# A nanobody against a PaaX-like protein

The target was a Parcubacteria protein annotated as containing the central Cas2-like domain of PaaX-like transcriptional repressors. The site lay mostly on its β-strands, with adjoining loops.

Target sequence: MIDRLKRKNIIEKQLTGVILSKNGKEYVRRKIDSLKQFSKPKNISKDKNLLLMFDVPTERKPEREWLRWHLKKFDYMMIQKSVWVGPSPLPAEFKKYLEEIKLDKCIRIFKLARSYIE

Starting nanobody: QVQLQESGGGLVQAGGSLRLSCAASGNISSFNLTGWYRQAPGKEREFVAGILLGRIIIYADSVKGRFTISRDNAKNTVYLQMNSLKPEDTAVYYCAVSRNPWIGSSSEYGYWGQGTQVTVSS

Structure prediction before any mutation:
């Protein structure tokens, strides 16, 4: 993955890590725009009883940003980095798409017995 | 540096109950994930139950409704009450704590106990 990104001038190597170049920022934007977009479901519960956590690799940053954007759209709230709570269920077509793009293996979902309260 | 010691395992008939305890030498309330994993012969270690961010209780689907996790912060101890035990629950049970809230396999950064054997006979 990283070698392919270097060939496209998408990432630059630095002393302590990898940061996005200007071309890399454009790549991320185009990749996000190419992913399927989902509408907010109607009549969703206000209870925050579904916990969603993810561990998405750095090379899939566009998919991670896309995921976060949709969780916000679906009324999920971030309670810790990569740990979100929101209404159950997660939209079925969105879940199916996660499997299609193989992001489902980076995600764990748990139904909470009691709704999360801040 | 936290040391964890499990106890309460043993041999039990199907349908029976056991209560596992995990005593910690350090303050476990500061960890983002405190919980129980198990490993059956020939299988990978799997998540059983956990306390996430000090207050969110989560269970694996296979044990939901039968197992109850709890914590006594004053005693620095985590418990797993296991009811309606099945032969499929036979495994070594491990107590674990982690700064990382991700519930993954054995590759997590965390502290583990030595394990306690639970054997459920049919």
């Amino acid at each position: 993955m990283i070698d392919r990104l270097k060939r496209k001038n998408i990432i630059e190597k630095q002393l302590t890590g990898v940061i996005l170049s200007k071309n890399g920022k454009e790549y991320v934007r185009r990749k996000i725009d190419s992913l399927k977009q989902f509408s907010k479901p109607k009549n969703i519960s206000k209870d925050k009883n579904l916990l969603l956590m993810f561990d998405v690799p750095t090379e899939r940053k566009p998919e991670r940003e896309w995921l976060r954007w949709h969780l916000k759209k679906f009324d999920y709230m971030m309670i810790q980095k990569s740990v979100w709570v929101g209404p159950s269920p997660l939209p079925a077509e969105f879940k199916k798409y996660l499997e299609e793009i193989k992001l489902d293996k980076c995600i764990r979902i748990f139904k909470l017995a009691r709704s999360y309260i801040e | 540096q936290v040391q964890l010691q499990e106890s309460g395992g043993g041999l039990v008939q199907a349908g029976g109950s056991l209560r596992l305890s995990c005593a910690a030498s350090g303050n476990i309330s500061s960890f983002n994930l405190t919980g129980w994993y198990r490993q059956a012969p020939g299988k990978e270690r799997e998540f059983v139950a956990g306390i996430l961010l000090g207050r969110i209780i989560i269970y694996a689907d296979s044990v939901k409704g039968r197992f109850t996790i709890s914590r006594d912060n004053a005693k620095n101890t985590v418990y797993l009450q296991m009811n309606s035990l099945k032969p499929e629950d036979t495994a070594v049970y491990y107590c674990a704590v982690s700064r990382n809230p991700w519930i993954g396999s054995s590759s997590e950064y965390g502290y583990w106990g030595q394990g306690t054997q639970v054997t459920v006979s049919s």

Structures and binding changes were all computed, and nothing was measured at the bench. Numbering ran sequentially along each chain, without an antibody scheme. Every substitution was made in the nanobody, on the running best.

## CDR3 and its surroundings

The first mutant changed E to P at position 108, where the glutamate had no steady target contact. Predicted affinity improved over the starting design, and the substitution was kept. Proline made no steady contact either, so contacts did not explain the gain; it may have restrained CDR3 in a useful shape.

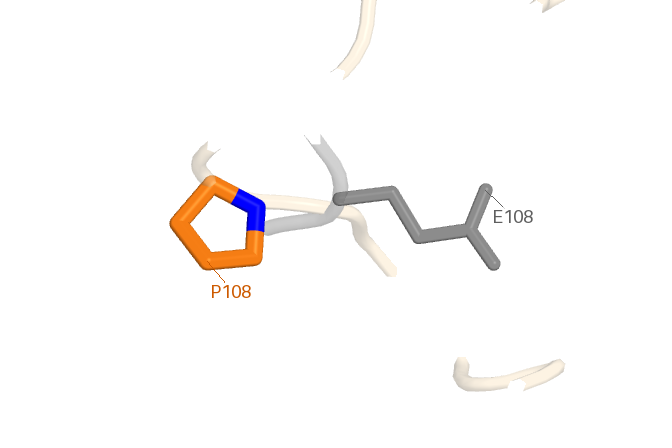
E to P at position 108, old side chain gray and new orange, with no target residue (blue in other close-ups) near enough to draw. Throughout, dashed lines are the polar contacts of just the one model drawn; some don't hold up in repeat predictions, and the text doesn't count them.

W to K at position 102 replaced a ring that lay against target M53, F54, D55, C106, I107 and R108. The running best was predicted to remain by far the better binder. Lysine formed a salt bridge with target D55 but lost the other partners, suggesting that a charge pair could not replace broad aromatic packing.

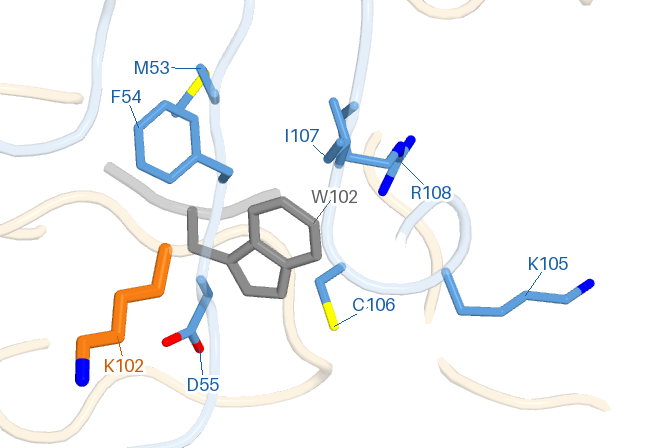
W to K at position 102, with target M53, F54, D55 and R108.

## CDR2 along the strands

I to A at position 58 shortened a side chain resting on target F110. All told, this mutant was predicted to bind much more weakly. No reliable complex emerged, but alanine was probably too short to cover the target's ring.

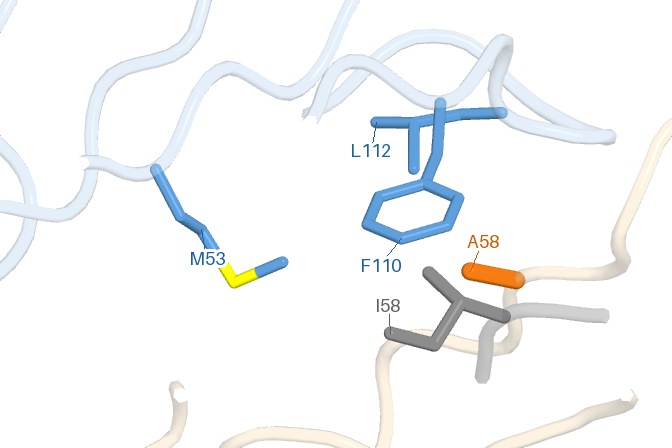
I to A at position 58, with target M53, F110 and L112.

I to Q at position 56 altered a contact with target L51 and Y116. Computed affinity went down sharply. The nanobody's placement became uncertain; a polar amide presumably suited this hydrophobic patch poorly.

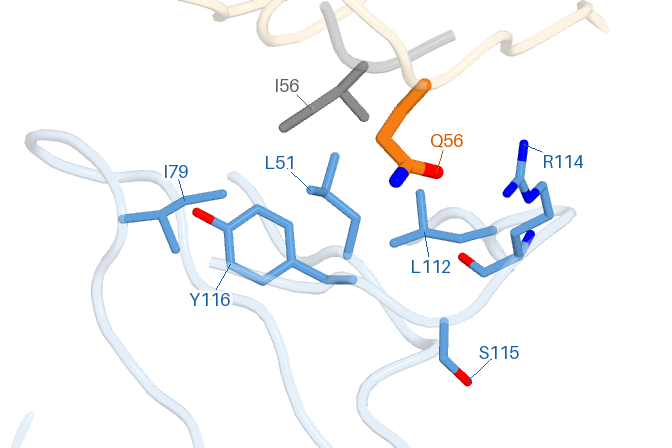
I to Q at position 56, with target L51, I79, L112 and Y116.

I to T at position 57 changed a residue that only grazed target L112. The mutant was expected to bind about as before and was not kept. Threonine grazed the same residue, and binder I56 gained contact with it. Position 57 seemed peripheral enough to tolerate polarity.

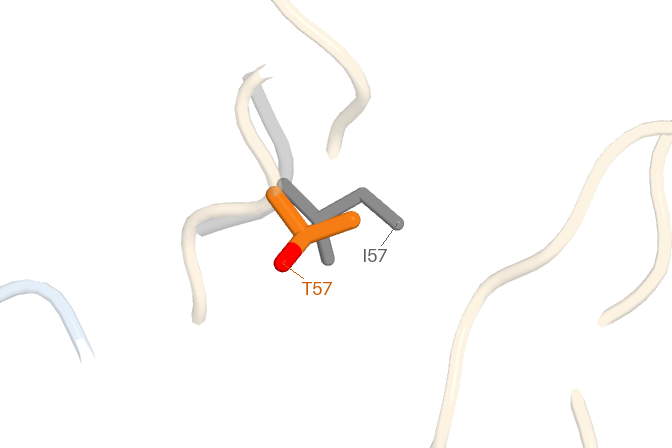
I to T at position 57, with no target residue near enough to draw.

## CDR2 and CDR3 across the site

The next mutant combined L to W at position 52 with W to Y at position 102. The leucine had touched target L51 and M53, and the tryptophan the patch around target F54 and C106. Predicted affinity showed a steep decline from the running best. With no dependable structure, crowding at position 52 was only a possibility, and the two effects could not be separated.

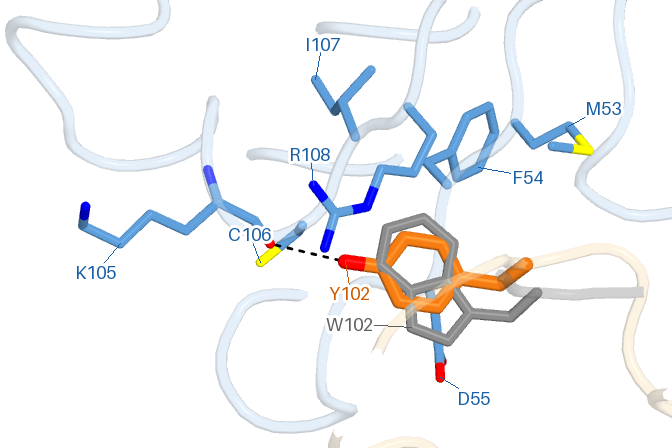
W to Y at position 102 in the double mutant, with target M53, F54, D55 and C106.

P to K at position 101 replaced a ring seated on target V83. The running best was predicted to bind far better than this mutant. Lysine still touched target V83 and also reached Q80 and K81, so extra contacts were no guarantee of improvement. Losing proline's backbone constraint, or bringing positive charge near target K81, may have outweighed them.

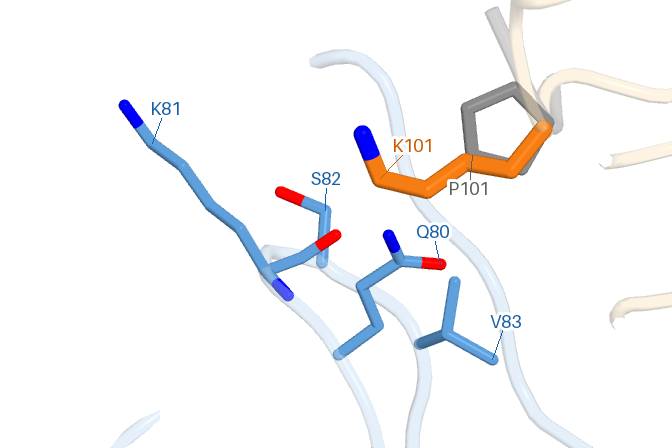
P to K at position 101, with target Q80, K81, S82 and V83.

L to F at position 52 came with R to L at position 55. The leucine had covered target L51 and M53, while the arginine lay against target Y116 and hydrogen-bonded to it. Overall, modelled binding was much weaker. The complex could not be placed reliably; extra bulk, a lost hydrogen bond or both could have been responsible.

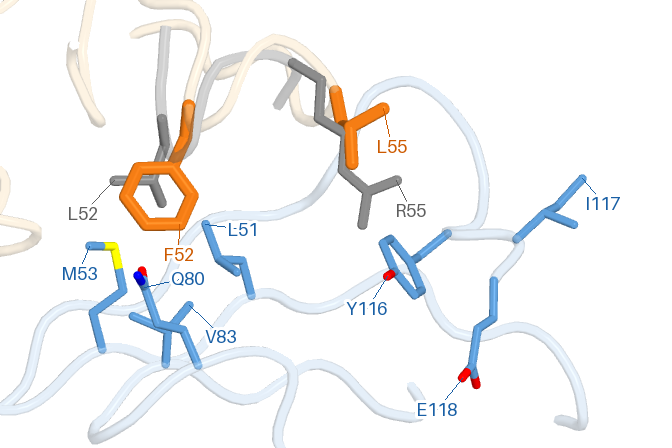
L to F at position 52 and R to L at position 55, with target L51, M53 and Y116.

R to V at position 55 and I to F at position 58 changed the partners of target Y116 and F110, respectively. Under this pair, predicted affinity fell steeply. No trustworthy arrangement was found. Valine lacked arginine's hydrogen-bonding side chain and phenylalanine may have fitted poorly, but neither was tested alone.

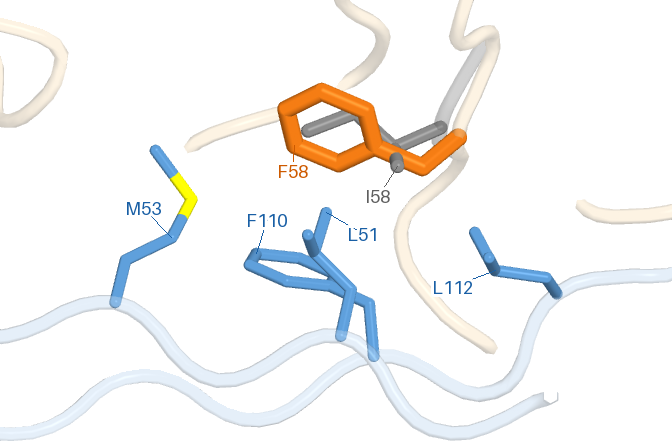
I to F at position 58, with target L51, M53, F110 and L112.

R to G at position 55 and P to N at position 101 replaced residues touching target Y116 and V83, respectively. Afterwards, the nanobody was expected to bind more loosely. Glycine had no steady contact, while asparagine stayed on target V83 and hydrogen-bonded to the backbone of target K81. Binder L53 gained a backbone hydrogen bond to target Q80 but left target I79, binder I56 left target L51, and binder I103 lost its backbone hydrogen bond to target R108. The new bonds apparently did not repay these scattered losses.

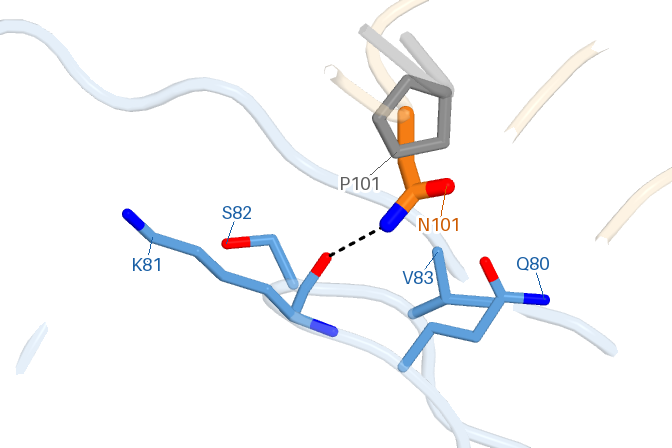
P to N at position 101, with target Q80, K81, S82 and V83.

## The CDR3 contact segment

I to V at position 103 trimmed a residue that touched target M53 and F110 and hydrogen-bonded through its backbone to target R108. The prediction was an improvement over the running best, and valine was carried forward. It retained both hydrophobic partners and lay against target R108, without the hydrogen bond. The smaller side chain may have let the loop settle more comfortably.

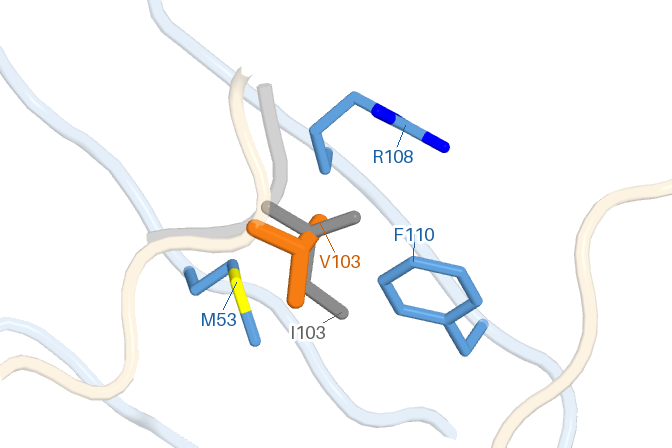
I to V at position 103, with target M53, R108 and F110.

W to Y at position 102, this time alone, changed the ring spanning target M53 to D55 and C106 to R108. The running best was predicted to stay the better binder. Tyrosine lost target I107 but kept the rest, which probably explained why it cost less than lysine had.

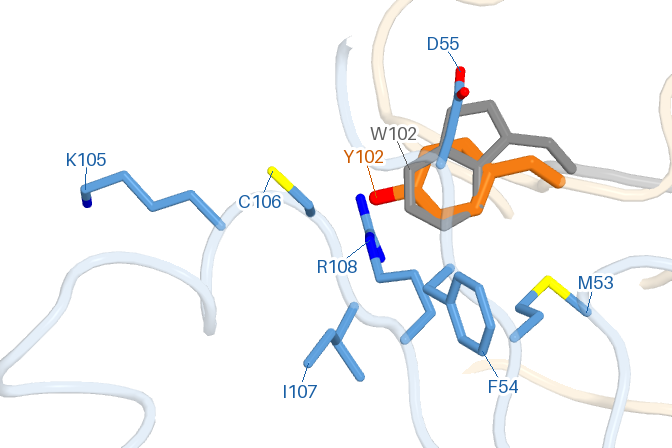
W to Y at position 102, with target M53, F54, C106 and I107.

P to G at position 101 removed the ring touching target V83. All told, the mutant was computed to bind far more weakly. Its binding geometry was unresolved, but glycine plausibly sacrificed both packing and loop stiffness.

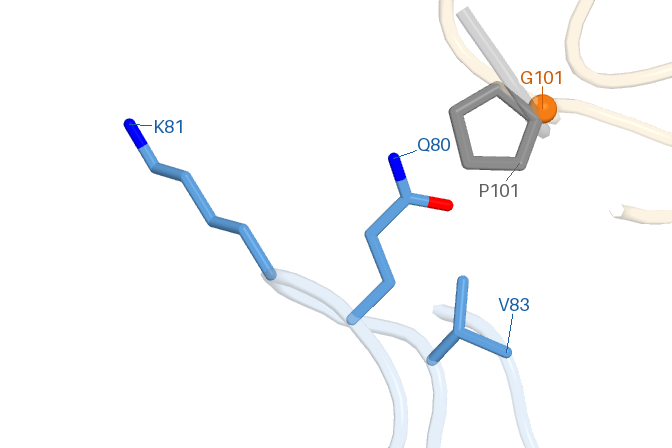
P to G at position 101, with target Q80, K81 and V83.

## CDR2 and the interface margins

I to L at position 57 accompanied G to L at position 110, in CDR3. The isoleucine had brushed target L112, and the glycine had no steady contact. Predicted affinity went up, and both substitutions were kept. Contacts at both positions were unchanged, leaving the gain unexplained and attributable only to the pair.

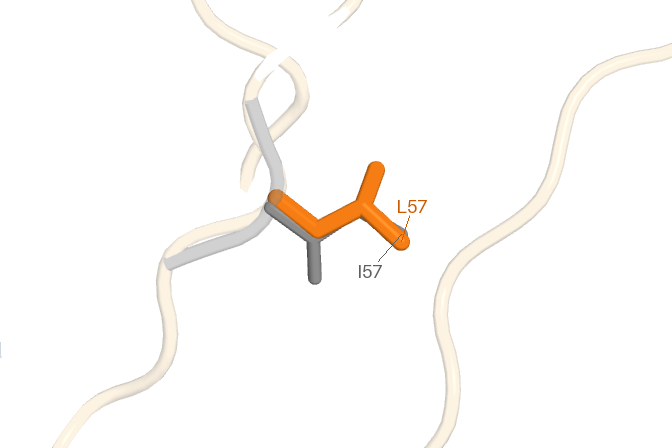
I to L at position 57, with no target residue near enough to draw.

I to Q at position 56 and I to M at position 58 replaced the isoleucines covering target L51, Y116 and F110. The nanobody was then expected to bind much more loosely. No reliable complex was obtained. Glutamine alone had already been damaging, so methionine's effect remained unknown.

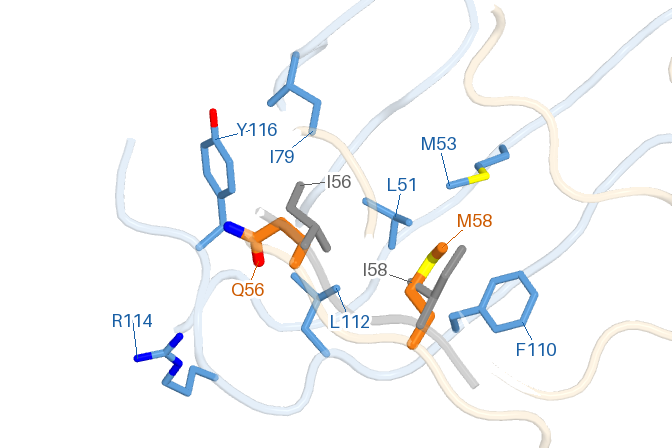
I to Q at position 56 and I to M at position 58, with target L51, F110 and Y116.

I to F at position 56 and I to Y at position 58 put aromatics in place of the same partners of target L51, Y116 and F110. Computed affinity showed a large decline from the running best. The placement was again uncertain; one or both rings may have been too bulky.

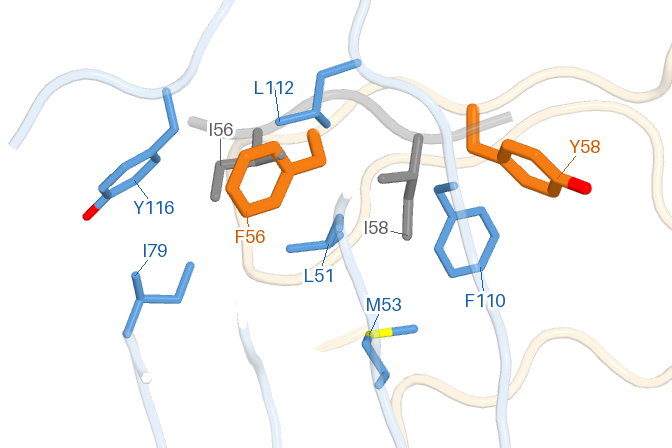
I to F at position 56 and I to Y at position 58, with target L51, F110 and Y116.

## The whole interface

The best design carried I to L at position 57, I to V at position 103, E to P at position 108 and G to L at position 110. It was predicted to bind far better than the start, through a confidently modelled interface.

Final nanobody: QVQLQESGGGLVQAGGSLRLSCAASGNISSFNLTGWYRQAPGKEREFVAGILLGRILIYADSVKGRFTISRDNAKNTVYLQMNSLKPEDTAVYYCAVSRNPWVGSSSPYLYWGQGTQVTVSS

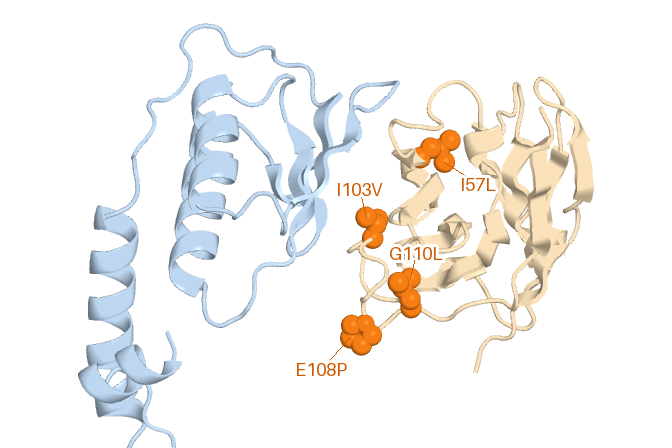
The final complex, target pale blue and binder pale orange, with side chains that differ from the start as orange spheres.

The predictions favored medium-sized aliphatic side chains over the target's hydrophobic strands: binder L52, I56 and I58 against target L51, M53 and F110. In CDR3 they favored a rigid proline at 101 on target V83, a broad tryptophan at 102, and a compact valine at 103. Binder R55 hydrogen-bonded to target Y116 and the backbone of target I117, although it, like binder L52, was only ever changed in pairs. Binder F47, L53 and K64 also touched the target but went untested.

Predicted gains came from a small trim at 103 and from positions with little or no contact. The changes to avoid were a polar amide at 56, truncation at 58, and replacement of binder P101 or W102, even when that added a salt bridge or hydrogen bond. On the less direct evidence of paired substitutions, the predictions also favored keeping arginine at 55 and avoiding aromatic bulk at 52, 56 and 58.